User: The target is a bacterial tail fiber assembly protein, or possibly one domain of it: MKIYRFNPETGLYLGEDFADDASMRHGEFKIPPDATTIMPPAVECGQVPVYLVGERRWAVQPRSTNGRNE

The starting design is an 87-residue minibinder: SIRVTVRMRLDEGPVTVELPDDYTVTLESREDKNGIYVDVTLSVRDANGRVETRRFRAADIDLNVPVHNTYWLAEEPIRVTFTVEPQ

Folding the sequences together gives this model.
């Protein structure tokens, strides 16, 4: 199944991944703690999705880029 | 942002592309009993010479249909478009 990985310390989106049926064989399906099945929003240039774990939703914030001031 | 487009043949083995700012992407298409998937490995070398690597899998791939995924590594979006062609 599709899952969406995020940095557990910052919530910053990392990318789409896949959790296969092997994670379901021993009873309950288990999503890694640094992933969600909730698809992140599309973002504009200079923005990044951030997963708010306590609220179980995505938000959008300005990207902290490579030291460029914008 | 970093953008890369890759065309690959099913089961042909890994395709590695060097990208700006010391990024590298490696794509490998495979087929198993559940269908076609692509393993995506992204790496970057930082200013201290350390390499950060992350791996993702894109599953349920359709032949000849472009896939558009964005991956984030070292706070940089890497926009990857790939197409898997039949042998």
């Amino acid at each position: 199944m599709k899952i969406y990985r995020f940095n557990p310390e910052t919530g910053l989106y990392l990318g789409e991944d896949f959790a296969d049926d092997a994670s379901m064989r021993h009873g309950e399906f288990k999503i890694p703690p640094d992933a969600t099945t909730i698809m992140p929003p599309a973002v504009e240039c200079g923005q990044v999705p951030v997963y708010l774990v306590g609220e179980r939703r995505w938000a959008v914030q300005p990207r902290s880029t490579n030291g460029r001031n914008e | 942002s970093i953008r890369v487009t890759v065309r690959m043949r099913l089961d042909e083995g890994p395709v590695t592309v060097e990208l700006p700012d010391d990024y590298t992407v490696t794509l490998e298409s495979r087929e198993d009993k559940n269908g076609i998937y692509v393993d995506v490995t992204l790496s970057v070398r930082d200013a201290n010479g350390r390499v950060e690597t992350r791996r993702f899998r894109a599953a349920d791939i359709d032949l000849n249909v472009p896939v558009h995924n964005t991956y984030w590594l070292a706070e940089e979006p890497i926009r990857v478009t790939f197409t898997v062609e039949p042998q």

Where do they meet?

Model: Mainly along the target strand from Leu14 to Phe18. Binder Arg54, Phe56, Arg57 and Ala59 lie against it, and binder Trp72 makes a backbone hydrogen bond with Leu14. Nearby, binder Glu76 forms a salt bridge with target Arg63. Every structure and binding outcome here is computed, and none is measured.

User: Binder Arg54 rests on target Leu14, and binder Phe56 on target Arg5, Leu14, Gly15 and Asp17. What does R54F + F56W do?

Model: Predicted affinity falls sharply, and no reliable pose emerges. Two large rings on one strand may crowd the interface, but neither change can be blamed individually. The start remains the working design.

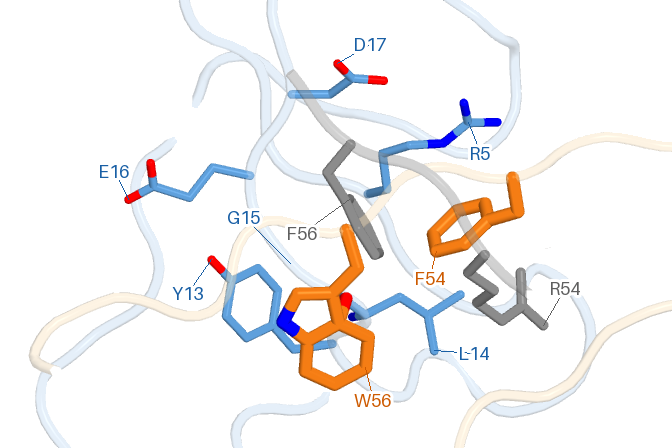
R54F + F56W near target Arg5, Leu14 and Asp17, with old side chains gray, new ones orange and target residues blue. Dashes in these pictures mark polar contacts in a single prediction; the text goes by what most predictions agree on, which may be fewer bonds.

User: Further along that strand, binder Ala59 touches target Phe18. What about A59F?

Model: It ranks far lower, with no dependable placement on the target. There is probably room beside Phe18 for a methyl group but not another ring.

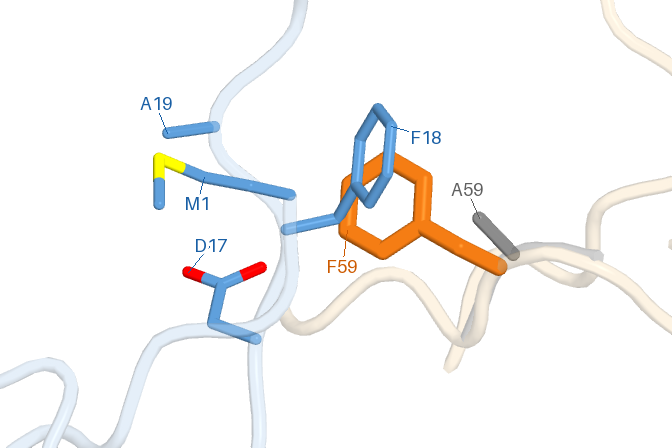
A59F laid onto the earlier design's pose, near target Asp17, Phe18 and Ala19.

User: Back at Arg54, against target Leu14, how does R54H fare?

Model: Predicted affinity rises, and this becomes the working design. His54 keeps the Leu14 contact, binder Trp72 now reaches target Val43 and Pro49, and the backbone of binder Glu75 hydrogen-bonds to target Arg63. A shorter, largely neutral side chain may settle more easily near target Arg5.

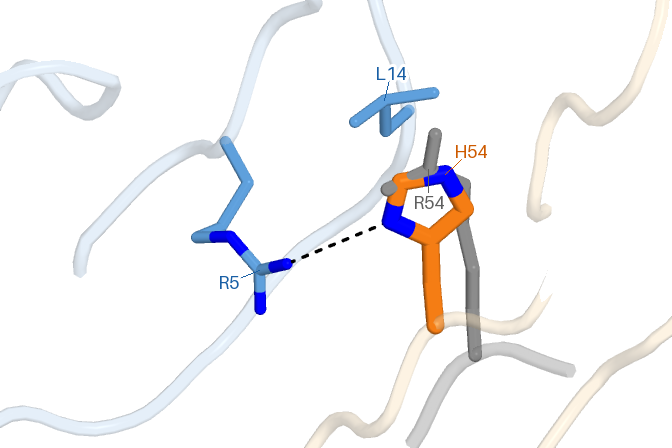
R54H beside target Arg5 and Leu14.

User: That loop residue, Glu75, also touches target Leu12 and Ser64, hydrogen-bonding to the latter's backbone. And E75W?

Model: The ranking is about level, so Glu75 stays. Tryptophan lies against target Thr10, Leu12 and Val48 and keeps the backbone bond to Arg63, but leaves Ser64. New packing plausibly offsets the lost polar contact.

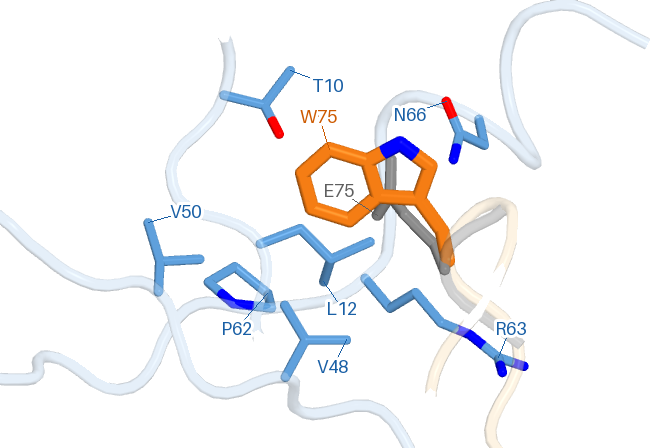
E75W among target Thr10, Leu12, Val48 and Arg63.

User: Ala59 meets target Phe18, while Trp72 contacts target Tyr13, Leu14, Val43, Val48 and Pro49. What happens with A59D + W72F?

Model: The variant is inferior by the score and is dropped. Asp59 still meets Phe18. Phe72 retains Tyr13, Val48, Pro49 and the backbone bond, but no longer packs against Leu14 or Val43. Either the smaller ring or a carboxylate beside Phe18 could be responsible.

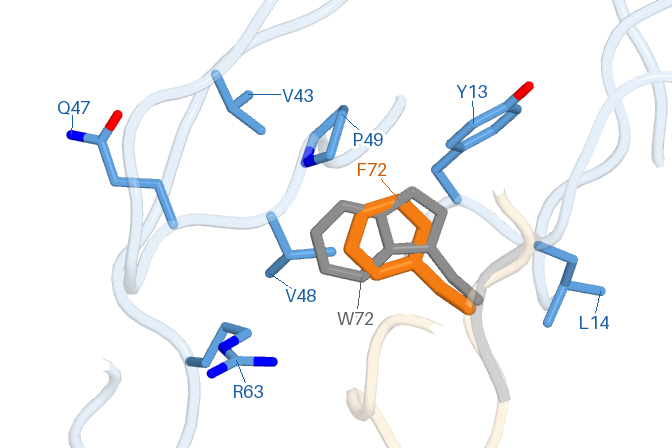
The W72F change with target Tyr13, Leu14, Val43, Val48 and Pro49.

User: Binder Tyr23, on another strand, only grazes target Arg68. What follows from Y23Q?

Model: It ranks lower. Gln23 has no lasting target contact, His54 loses target Leu14, and Trp72 loses target Val43 and Pro49, although binder Leu73 gains Leu14. Tyrosine may help indirectly by supporting the binder's sheet, so it stays.

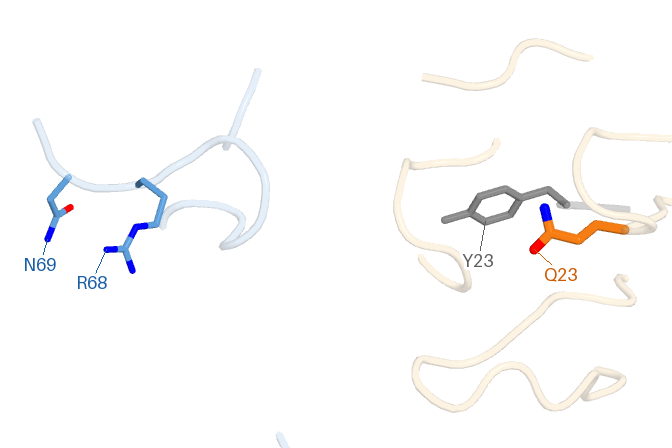
Y23Q near target Arg68 and Asn69.

User: Binder Asn69 brushes target Glu16, and Trp72 still sits in the patch around target Tyr13 and Val48. How about N69R + W72F?

Model: This pair is superior by the score, and both changes enter the working design. Arg69 packs against Glu16 and forms a salt bridge with it, while Phe72 makes the same contacts as in the previous pairing. The opposite outcomes suggest that Arg69 is a more helpful partner than Asp59, though no variant tests W72F alone.

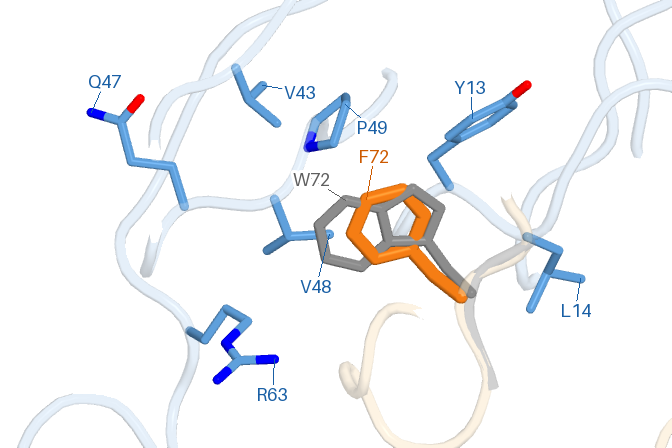
W72F shown against target Tyr13, Leu14, Val48 and Pro49.

User: Binder Arg30 has no persistent contact with the target. Does R30K matter?

Model: Predicted affinity is essentially unchanged, and Arg30 is retained. Lysine also stays clear of the target, and preserving the charge away from the interface probably disturbs little.

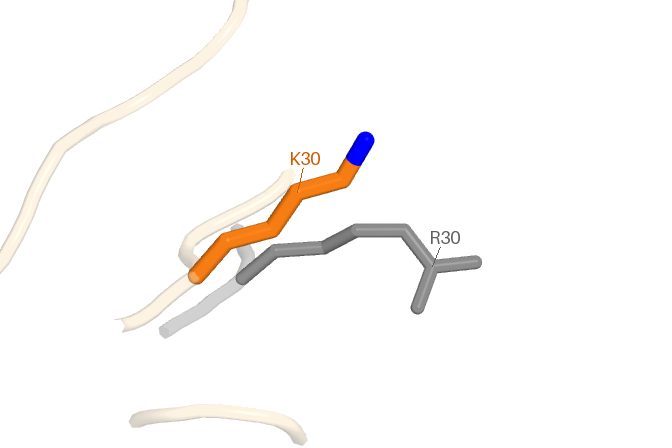
R30K, with no target residue close enough to be drawn.

User: Phe56 lies across target Arg5, Leu14, Gly15 and Asp17. What does F56L give?

Model: It ranks higher and is carried forward. Leu56 touches the same residues, and binder Glu52 gains a hydrogen bond to target Asn7, while binder Pro77 leaves target Arg63. A smaller hydrophobic group may fit more comfortably over the target strand at Gly15.

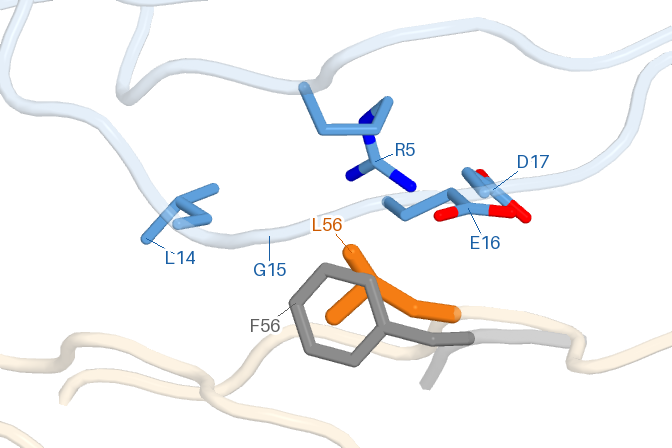
F56L over target Arg5, Leu14, Gly15 and Asp17.

User: In a binder loop, Asn34 just skims target Asp20. What about N34D?

Model: The score hardly moves, so Asn34 remains. Asp34 has no stable target contact. A flexible loop at the edge can presumably keep the like charges apart at little cost.

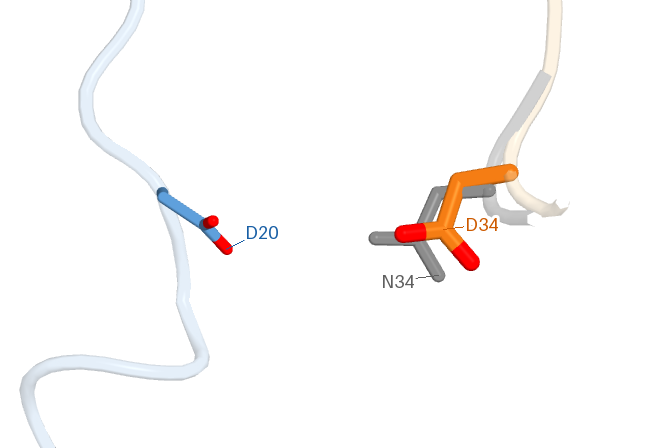
N34D near target Asp20.

User: Binder Leu73 makes only glancing contact with target Leu14. And L73M?

Model: Predicted affinity falls, and the change is set aside. Methionine touches Leu14 just as lightly. Pro77 regains target Arg63, but Glu52 loses its bond to target Asn7, and Glu75 stops packing against target Leu12 and Arg63. Leucine's branched shape may help position the neighboring loop.

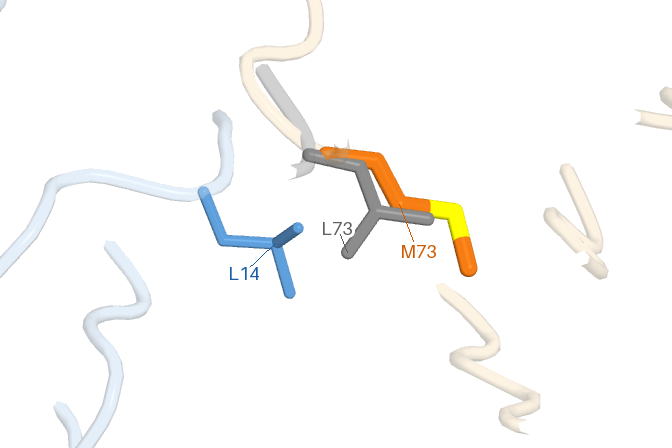
L73M beside target Leu14.

User: Leu56 now covers target Arg5, Leu14, Gly15 and Asp17. What happens with L56R?

Model: The variant is far inferior by the score, and its pose is too uncertain to read. Although Asp17 offers an opposite charge, arginine would also crowd target Arg5 and replace a nonpolar contact with Leu14, which likely outweighs that attraction. Leu56 stays.

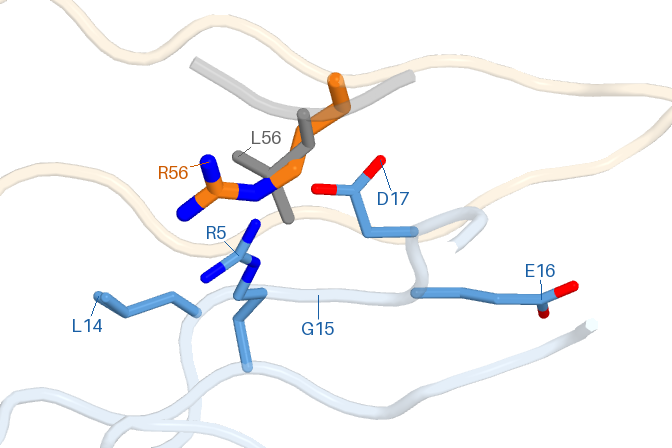
L56R near target Arg5, Leu14, Gly15 and Asp17.

User: Binder Tyr71 lightly touches target Leu14, Gly15 and Glu16. How does Y71S do?

Model: Predicted affinity falls steeply. Serine still skims Leu14 and Gly15, but Glu52's bond to target Asn7 disappears, as does a backbone bond from binder Arg55 to target Arg5. The ring may brace the binding surface more than its light contacts suggest.

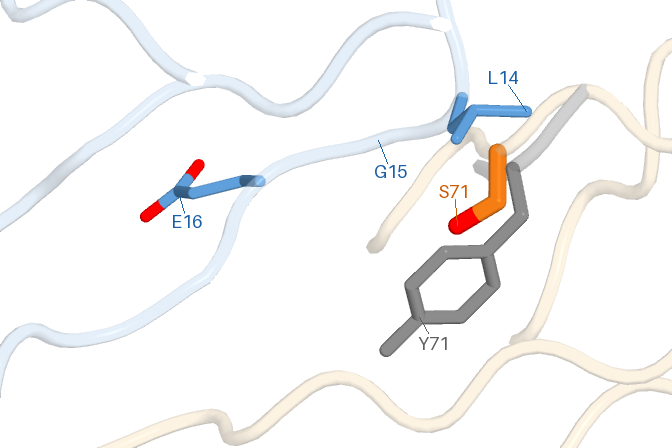
Y71S alongside target Leu14, Gly15 and Glu16.

User: Returning to Leu73, at the fringe of target Leu14, what does L73N do?

Model: It ranks much lower. Asn73 makes no consistent target contact, Glu75 loses a hydrogen bond to target Ser64, and Glu76 loses its salt bridge with target Arg63. Together with the milder loss for methionine, this suggests that both hydrophobicity and shape matter here.

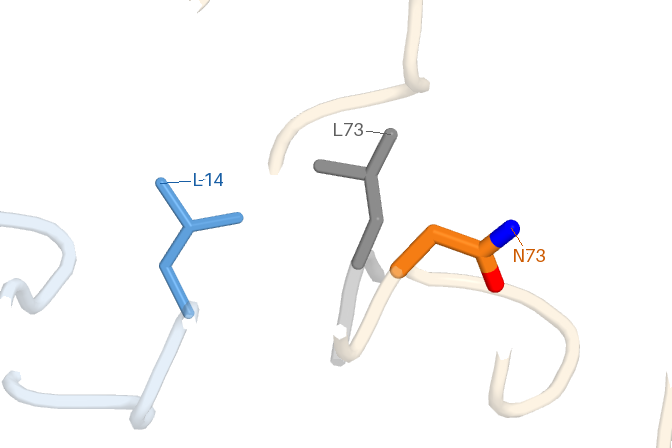
L73N next to target Leu14.

User: Binder Leu42 grazes target Leu14, and binder Arg50 has no regular target contact. What about L42Q + R50I?

Model: The pair is inferior by the score and is not kept. Neither new residue holds a target contact. The bonds from Glu52 to target Asn7 and Arg55 to target Arg5 vanish, while binder Ser1 and Pro77 pick up target Glu70 and Arg63, respectively. Polar glutamine might unsettle the binder's packing, but the two changes cannot be separated.

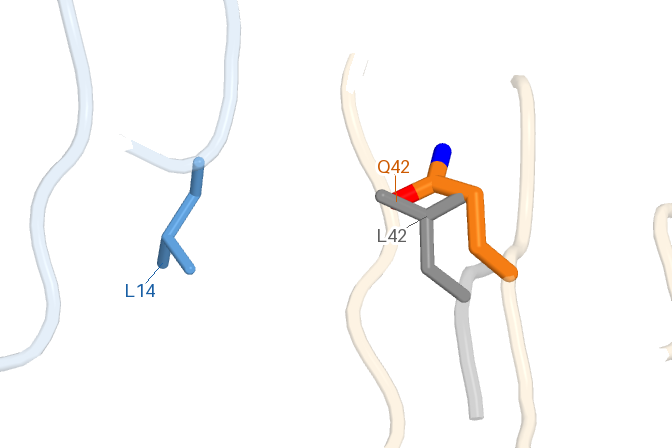
The L42Q change near target Leu14.

User: With Leu42 still at the edge of target Leu14, what does L42F do?

Model: Predicted affinity falls a long way, and the binder shifts on the target. Phe42 has no sustained target contact. Phe72 and Leu73 now press on target Leu14, but His54 loses it, Phe72 leaves target Val48, and Glu52 releases target Asn7. The larger ring probably displaces its neighbors.

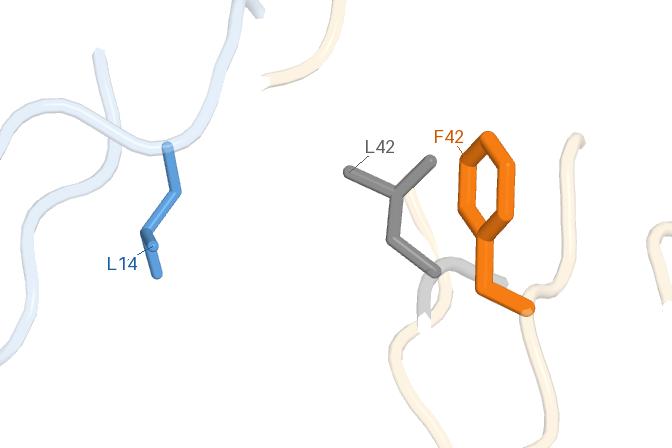
L42F close to target Leu14.

User: Which design comes out best overall?

Model: The one carrying R54H + F56L + N69R + W72F, which ranks far higher than the start and has a confidently predicted interface: SIRVTVRMRLDEGPVTVELPDDYTVTLESREDKNGIYVDVTLSVRDANGRVETHRLRAADIDLNVPVHRTYFLAEEPIRVTFTVEPQ

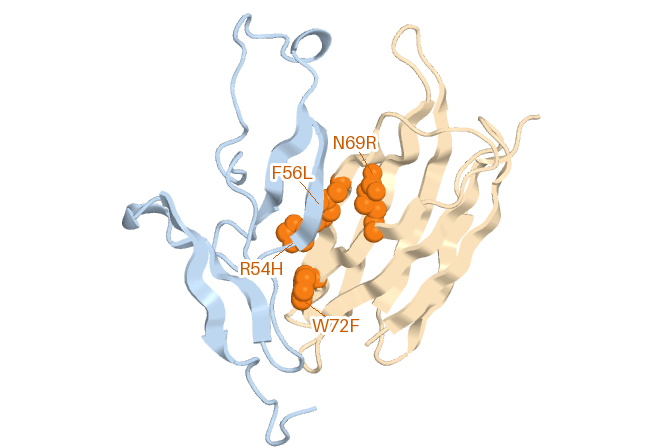
The final complex, with the target pale blue, the binder pale orange and side chains that differ from the start as orange spheres.

User: So what does this target want from a binder?

Model: The predictions favor a strand lying closely along target Leu14 to Phe18, with modest side chains: His54 against Leu14, hydrophobic Leu56 over Gly15 and small Ala59 beside Phe18. Hydrogen bonds secure it, from binder Glu52 to target Asn7 and from the backbones of binder Arg55 and Arg57 to target Arg5 and Asp17.

They also favor an aromatic residue at binder position 72, against target Tyr13, Val48 and Pro49, with its backbone bonded to Leu14. Binder Glu75 and Glu76 engage target Arg63 and Ser64, though tryptophan does about as well at 75. Arg69 may help near target Glu16, but it is only tested in a pair, and its salt bridge is not among the final design's main contacts.

The models argue against a large ring at binder position 42 or 59, arginine at 56, and combining Phe54 with Trp56. They also favor leaving binder Tyr23, Leu42, Tyr71 and Leu73 in place: these scarcely touch the target, yet appear to support the residues that do.